# Binder edits against a Bacillaceae glycosyltransferase 28 domain-containing protein

The target was a glycosyltransferase 28 domain-containing protein from Bacillaceae.

Target sequence: MIFVSLGTQRFRFDRLIHKLDNLCELGVVREKVIVQSGGYHYKVSSENFVFKDFLSIEEMQKFIQSSEVTILHGGTGSIITCLKGKKKPIVVPRLKKYGEHIDDHQQEIAQLFNSKELIEVVNDMEELNERINSVRNVVFTDSLPFDNGVEITNDIREYLHSIGENM

Starting minibinder sequence: DYEKLKEIAIKILKVLISLEGLEGVADSITRDDGDKFIKKLSKYPTNFTEKSLEALEDFVKENGDPKDIDIVLDDITFFIQYVLN

Co-folded model of the target and the binder:
Amino acid sequence: MIFVSLGTQRFRFDRLIHKLDNLCELGVVREKVIVQSGGYHYKVSSENFVFKDFLSIEEMQKFIQSSEVTILHGGTGSIITCLKGKKKPIVVPRLKKYGEHIDDHQQEIAQLFNSKELIEVVNDMEELNERINSVRNVVFTDSLPFDNGVEITNDIREYLHSIGENM
Amino acid sequence: DYEKLKEIAIKILKVLISLEGLEGVADSITRDDGDKFIKKLSKYPTNFTEKSLEALEDFVKENGDPKDIDIVLDDITFFIQYVLN
């Protein structure tokens, strides 16, 4: 199946959903498409779609793990959740010019992750099908370095508490 | 400019203190705390610039549910280690 997360932004993301619906109607996307929609209703022609308004982090992780393709908006939290699940997402940043966000902040975020080769960025919907096919045919290995993240997290938490206890 | 980095670090700390439930301490945060925060993290191979710290500030502000501070700290650690490095 394909998992899609649109985030919880106060803007619609019709550009992405309508393109996916078109690909389903053409028969080039045949998988079930599970969409976390952020509470917006989307009218689609294809029977492939299942919409969820909101997901817990555990539910999101489960869908990411069972997906062959994960497509995300340019939200940093969603991207990190996917990468921690050892999946390289396709990221479609929300753009101001399409009324999808108040600014182009998500594109800036996507550029940071892309510069580290952590994501596949798609800005033009005409490129989406090719990128879906590219990801579907790749055996994704766990190449992300395991880290000393517990040490960094503990250092930050320890520092925050030291400020609270400062005499 | 290191003074600018300290200013951004203070903004990050204020949000994290609020998420940890320590709001009473937020007004006492000084530029010295910003310096200490940057130095605390400097033992890791992280390239702190104005742009990279602004990206971290934006990330921390985007994540909104105070009940999930452990998730936020874990995500910050990932962002520092793999995105800002």

Every structure and binding outcome described here came from computation, and none was measured.

## F79K

Taken alone, F79K was predicted to make binding far weaker than in the starting design, which served as the first baseline. Phe79, on the binder's fifth helix, had rested against target Thr76, Ile80 and Phe113. With lysine there, the complex could not be modelled reliably, probably because a charge is costly to bury in so nonpolar a patch. The edit was dropped.

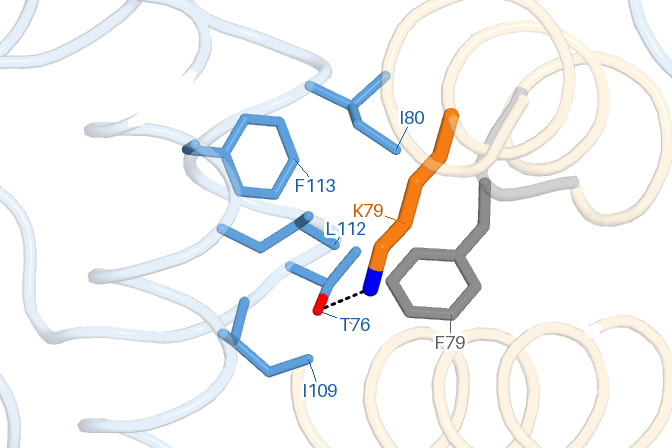
F79K with target Thr76, Ile80, Ile109, Leu112 and Phe113, showing the old side chain in gray, the new one in orange and target residues in blue. These views use one predicted model apiece and draw its polar contacts as dashes; some don't hold up in repeat predictions, and the text doesn't count them.

## A55I

Our calculations indicated that A55I favored complex formation. Ala55, on the binder's fourth helix, had only grazed target Leu112, whereas isoleucine settled against target Ile109. The larger branched side chain presumably filled hydrophobic space that a methyl group could not reach. Binder Lys51 also gained a salt bridge to target Glu108, while binder Asp58 lost contact with target His105. This variant became the baseline.

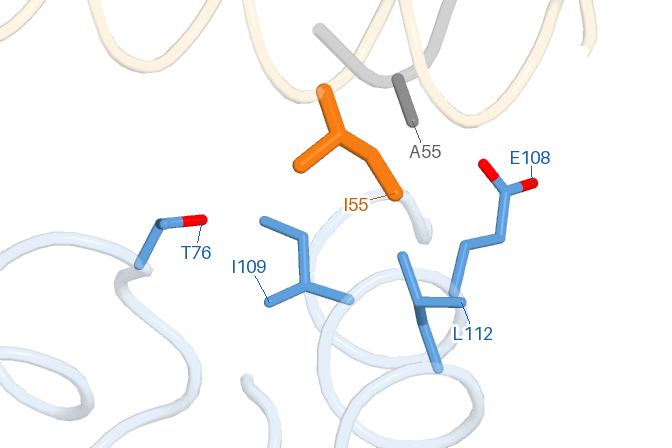
A55I with target Thr76, Glu108, Ile109 and Leu112.

## D33Y, T77V and F78K

After D33Y, T77V and F78K, the binder was expected to bind far more loosely, and the edits were discarded. In the baseline, binder Asp33 had hydrogen-bonded to target Tyr159, binder Thr77 had hydrogen-bonded to target Thr153, and binder Phe78 had lain against target Ile80, Leu83 and Lys84. Valine lacks threonine's hydroxyl, and lysine would bring a positive charge near the target's Lys84. No dependable complex emerged, so the cost could not be divided among the edits.

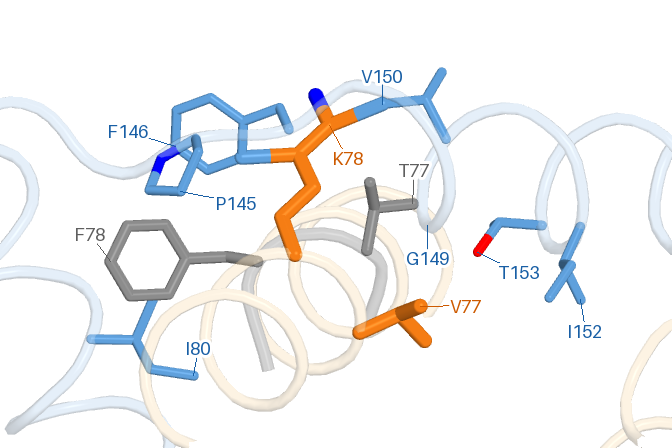
F78K and T77V with target Ile80, Phe146, Gly149, Ile152 and Thr153.

## E20W, F78E and Q81Y

Taken together, E20W, F78E and Q81Y gave much weaker predicted binding and were not kept. Glu20, on the binder's first helix, had formed a salt bridge with target Arg157 and a hydrogen bond with target His161. Binder Gln81 had hydrogen-bonded to the backbone of target Phe146. The variant's placement was uncertain, but losing the salt bridge and putting a carboxylate in Phe78's largely nonpolar site were both plausible penalties.

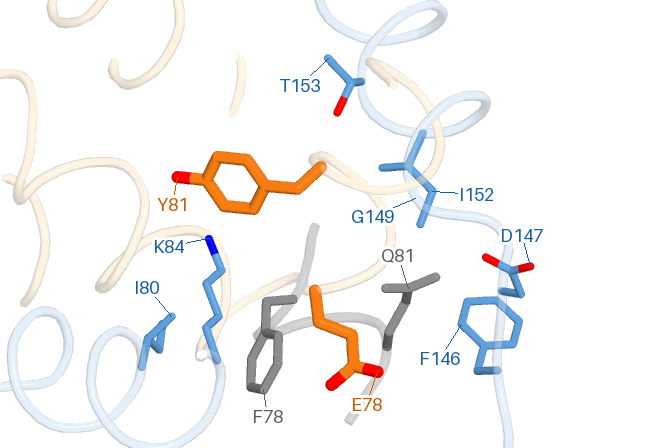
F78E and Q81Y, laid onto the baseline's pose, with target Ile80, Lys84, Phe146 and Ile152.

## L13V, K40D and D75P

The calculations indicated that L13V, K40D and D75P strongly disfavored complex formation, so the baseline stood. Binder Leu13 and Lys40 had both touched target Tyr159, with Lys40 also beside target Asp155. Binder Asp75 had paired with target Lys84. No convincing arrangement was found for the variant. Aspartate at position 40 may have repelled the target's Asp155, while proline removed a salt-bridging group and may have distorted the binder's fifth helix.

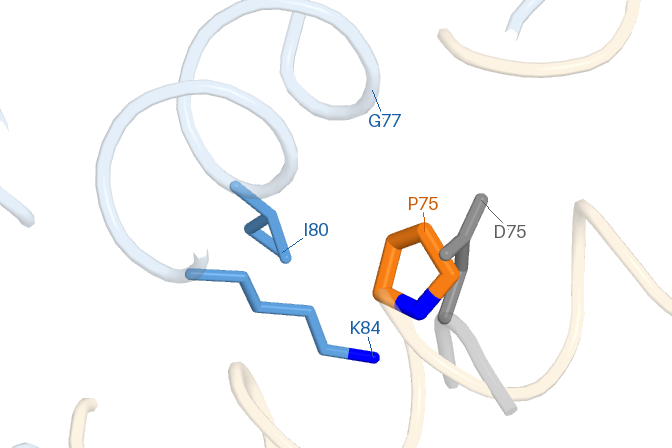
D75P with target Gly77, Ile80 and Lys84.

## F59K, F78V and V83L

With F59K, F78V and V83L, predicted binding became far looser, and the variant was set aside. Phe59, on the binder's fourth helix, had covered target Thr76 and Gly77, where glycine's lack of a side chain leaves room for a ring. Binder Val83 had met target Leu112 and Phe113. Removing the rings at 59 and 78 probably cost much nonpolar contact, although no trustworthy model was available to show it.

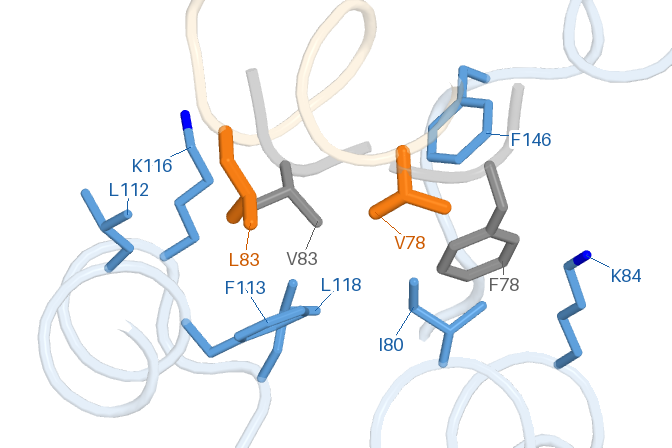
F78V and V83L with target Ile80, Lys84, Leu112 and Phe113.

## L13P, I17V and E20I

The variant carrying L13P, I17V and E20I was predicted to bind far less tightly than the baseline and was dropped. All three edits lay in the binder's first helix, which faced the target's C-terminal helix. Binder Ile17 had contacted target Leu160 and Ile163, between the contacts made by Leu13 and Glu20. The new complex was unresolved, but proline could have disrupted the helix, valine offered less reach, and isoleucine could not pair with target Arg157.

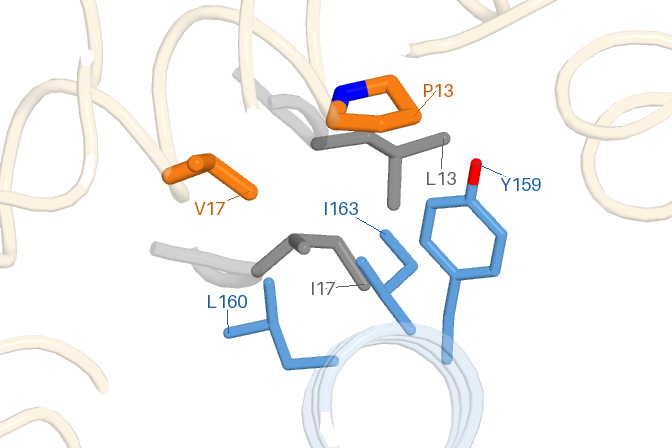
L13P and I17V with target Tyr159, Leu160 and Ile163.

## L22Q, Y44T and F79W

Our calculations indicated that L22Q, Y44T and F79W greatly disfavored the complex, and none was carried forward. Two edits fell in binder loops, where Leu22 had touched target His161 and Tyr44 had hydrogen-bonded to target Asp155 and the backbone of Glu151 and Ile152. Threonine was probably too short to do the same, and tryptophan may have crowded Phe79's site. Without a credible model, both explanations remained conjecture.

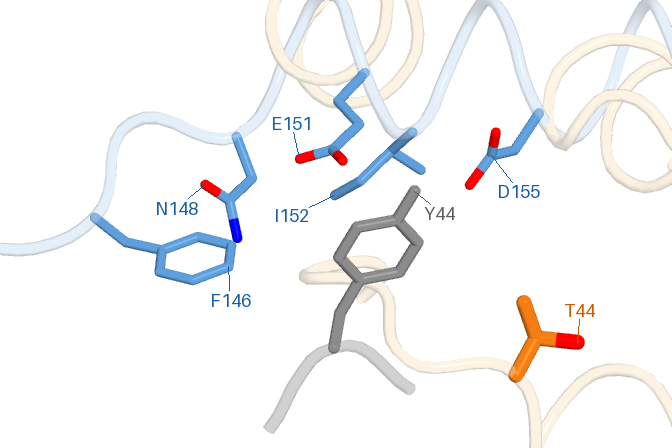
Y44T, laid onto the baseline's pose, with target Asn148, Glu151, Ile152 and Asp155.

## K36G, L41I and P66Y

After K36G, L41I and P66Y, the binder was expected to bind more tightly, and all three entered the baseline. On the binder's third helix, Lys36 had leaned on target Tyr159 and Leu41 on target Ile156, and their replacements only brushed those partners. Binder loop position 66 made no lasting target contact before or after.

Binder Leu13 and Asp33 both gained contact with target Ile163, although Asp33 lost one hydrogen bond to Tyr159. The smaller residue at 36 may have let the binder settle differently against the target's helix, but the contacts did not identify which edit helped.

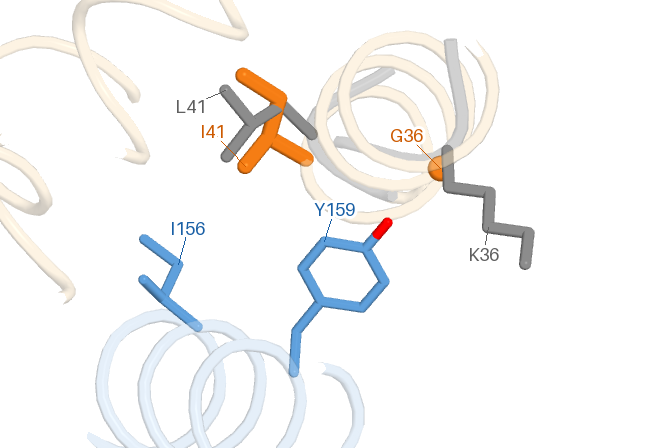
K36G and L41I with target Ile156 and Tyr159.

## Y44F

Taken alone, Y44F was predicted to weaken binding greatly. The binder's ring still lay against target Glu151 and Ile152, but its hydrogen bonds to their backbone and to target Asp155 disappeared. Binder Ser52 also lost contact with target Leu112. Because the edit removed only a hydroxyl, that group appeared to be an important polar anchor. Tyrosine was retained.

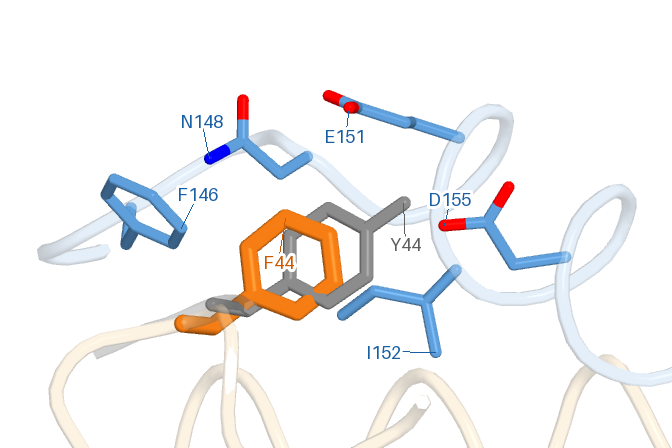
Y44F with target Asn148, Glu151, Ile152 and Asp155.

## G36E

The calculations indicated that G36E disfavored complex formation, so glycine stayed. Glutamate restored fuller contact with target Tyr159, and binder Asp33 regained its hydrogen bond there. Binder Ile17 gained contact with target Ile163, but binder Leu13 and Asp33 lost theirs, and binder Glu20 drew back from target His161. The pattern resembled that seen with Lys36, suggesting that a long side chain of either charge hindered the neighboring fit.

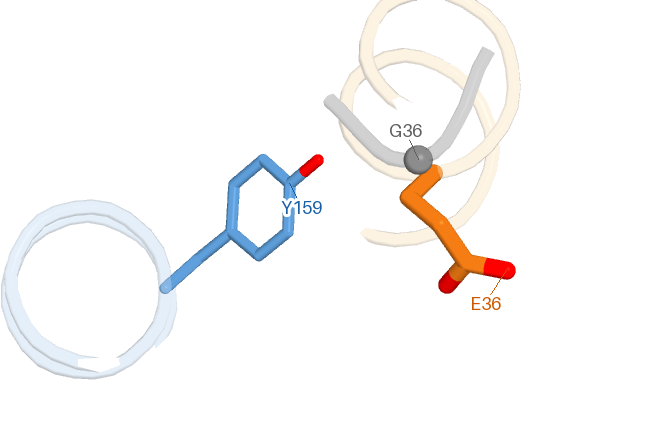
G36E with target Tyr159.

## D33Y, F59Y and F78K

After D33Y, F59Y and F78K, the binder was expected to bind much more loosely, and the baseline was unchanged. Binder Asp33 had been touching target Tyr159 and Ile163, Phe59 had covered target Thr76 and Gly77, and Phe78's contacts now included target Leu144. The variant had no well-defined position on the target. D33Y and F78K had already appeared in a poorly ranked variant, so this result said little about F59Y.

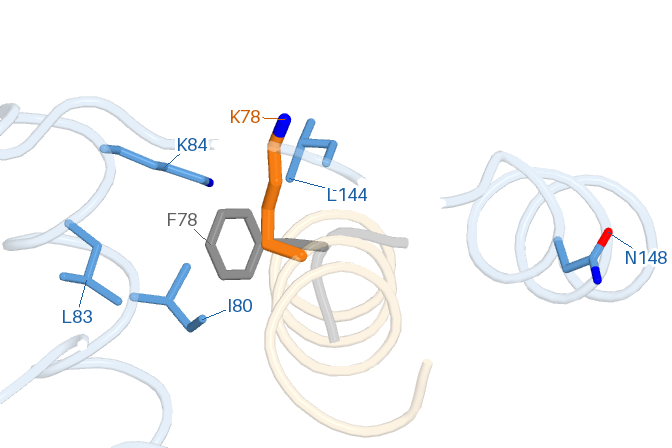
F78K with target Ile80, Leu83, Lys84 and Leu144.

## L13E, F59T and D75Y

Together, L13E, F59T and D75Y made predicted binding far weaker and were discarded. Glutamate put a charge where binder Leu13 had met target Tyr159 and Ile163. Threonine removed the ring over target Gly77, and tyrosine could not reproduce the salt bridge to target Lys84. Any of these might have contributed, and the modelled complex was too uncertain to distinguish them.

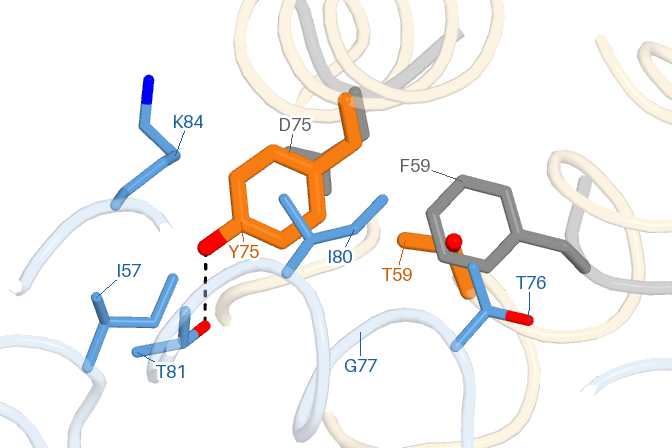
D75Y and F59T with target Thr76, Gly77, Ile80 and Lys84.

## Y44M, L73F and F79Y

Our calculations indicated that Y44M, L73F and F79Y strongly disfavored the complex, and they were not adopted. Binder Leu73 had fitted against target Thr153, Ile156 and Arg157, where a ring may have been too bulky. Tyrosine at 79 added a polar group near target Leu112 and Phe113. No reliable structure resulted, but methionine lacked the hydroxyl at 44, whose loss alone had already been costly.

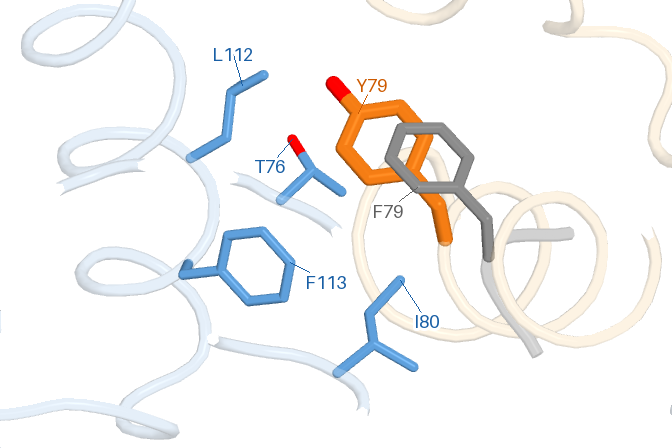
F79Y with target Thr76, Ile80, Leu112 and Phe113.

## K40L, F59Y and Y82I

After K40L, F59Y and Y82I, the binder was predicted to bind more tightly, and the variant became the baseline. Binder Lys40 had been contacting only target Tyr159, whereas leucine also reached Asp155 and Ile156. Binder Tyr59 kept phenylalanine's place over target Thr76 and Gly77.

At binder position 82, isoleucine gave up a hydrogen bond to the backbone of target Pro145, kept contact with Leu144 and Pro145, and added Leu118. Binder Gln81 gained a hydrogen bond to target Asn148 and contact with Ile152. Broader hydrophobic contact was a plausible explanation, though no edit was isolated.

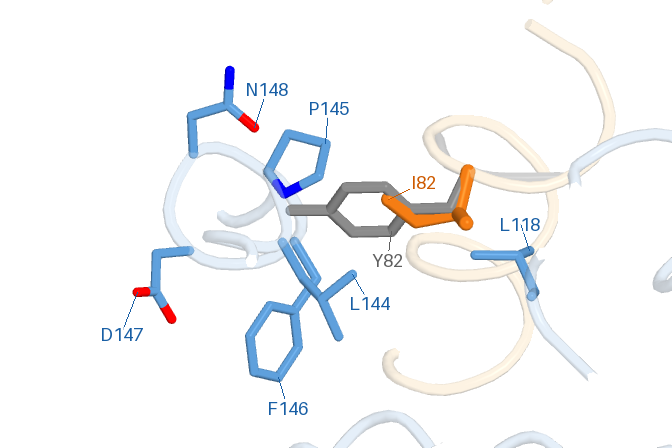
Y82I with target Leu118, Leu144, Pro145 and Asn148.

## T77V, F78K and Q81L

The variant with T77V, F78K and Q81L was predicted to bind far less tightly than the baseline and was dropped. Binder Val77 lost the hydrogen bond to target Thr153. Binder Leu81 touched target Pro145, Phe146 and Ile152 but lost the bond to Asn148. Binder Lys78 stayed beside target Ile80 and Lys84 and reached Phe146, while losing Leu83 and Leu144. The new contacts apparently did not repay the loss of two hydrogen bonds and an aromatic ring.

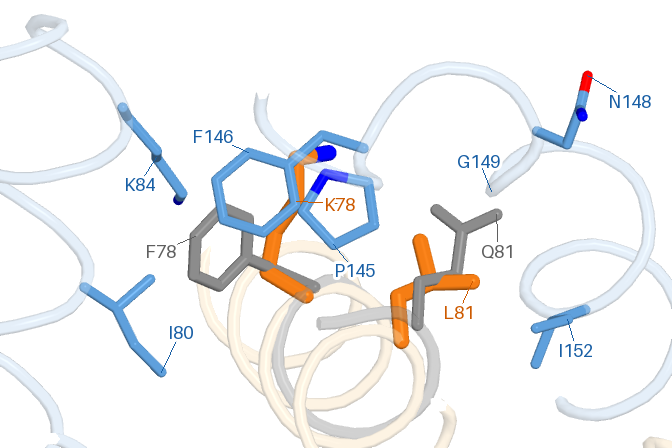
Q81L and F78K with target Ile80, Lys84, Pro145, Phe146, Asn148 and Ile152.

## T77V

The calculations indicated that T77V disfavored complex formation, and threonine was retained. Valine has nearly the same shape and still touched target Gly149, Ile152 and Thr153, so the missing hydrogen bond to Thr153 was the likely cause. The penalty was smaller than in the preceding variant, implying that F78K, Q81L or both had added to it there.

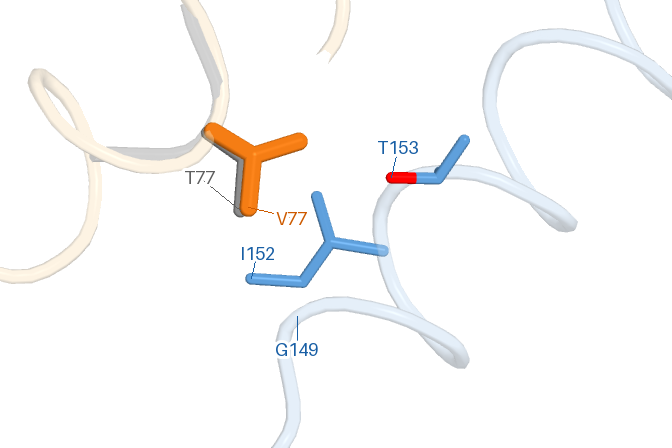
T77V with target Gly149, Ile152 and Thr153.

## The final design and the target's preferences

The best design carried K36G, K40L, L41I, A55I, F59Y, P66Y and Y82I. Its interface was modelled with confidence, and its predicted binding was far stronger than that of the starting design.

Final sequence: DYEKLKEIAIKILKVLISLEGLEGVADSITRDDGDGFIKLISKYPTNFTEKSLEILEDYVKENGDYKDIDIVLDDITFFIQIVLN

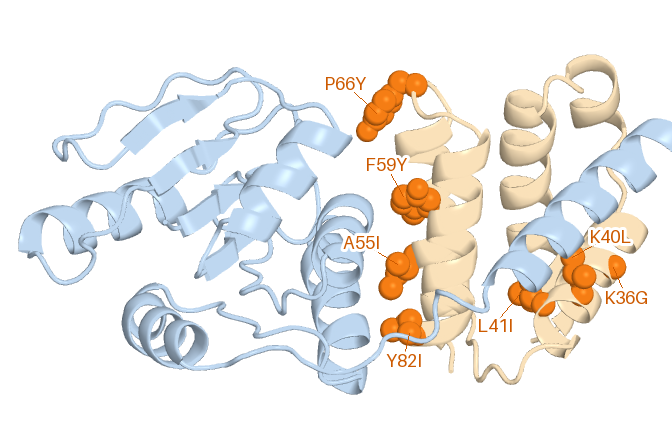
The whole final complex, with the target in pale blue, the binder in pale orange and the side chains that differ from the start as orange spheres.

The predictions favored hydrophobic side chains along the target's helices: Phe79 near target Leu112 and Phe113, and Ile55 against target Ile109. Evidence from combined edits also supported Phe78 beside target Ile80 and Leu83, an aromatic ring at 59, and aliphatic residues at binder positions 13, 40 and 82.

Among polar groups, the predictions most clearly favored the hydroxyls of binder Tyr44 and Thr77, directed at target Asp155 and Thr153. Binder Glu20 and Asp75 kept their salt bridges to target Arg157 and Lys84, though neither was tested alone. At binder position 36, glycine was preferred to glutamate.

The changes to avoid, on these predictions, were charges at nonpolar sites such as 79 and probably 78, removal of either anchoring hydroxyl and, more tentatively, proline within the contacting helices.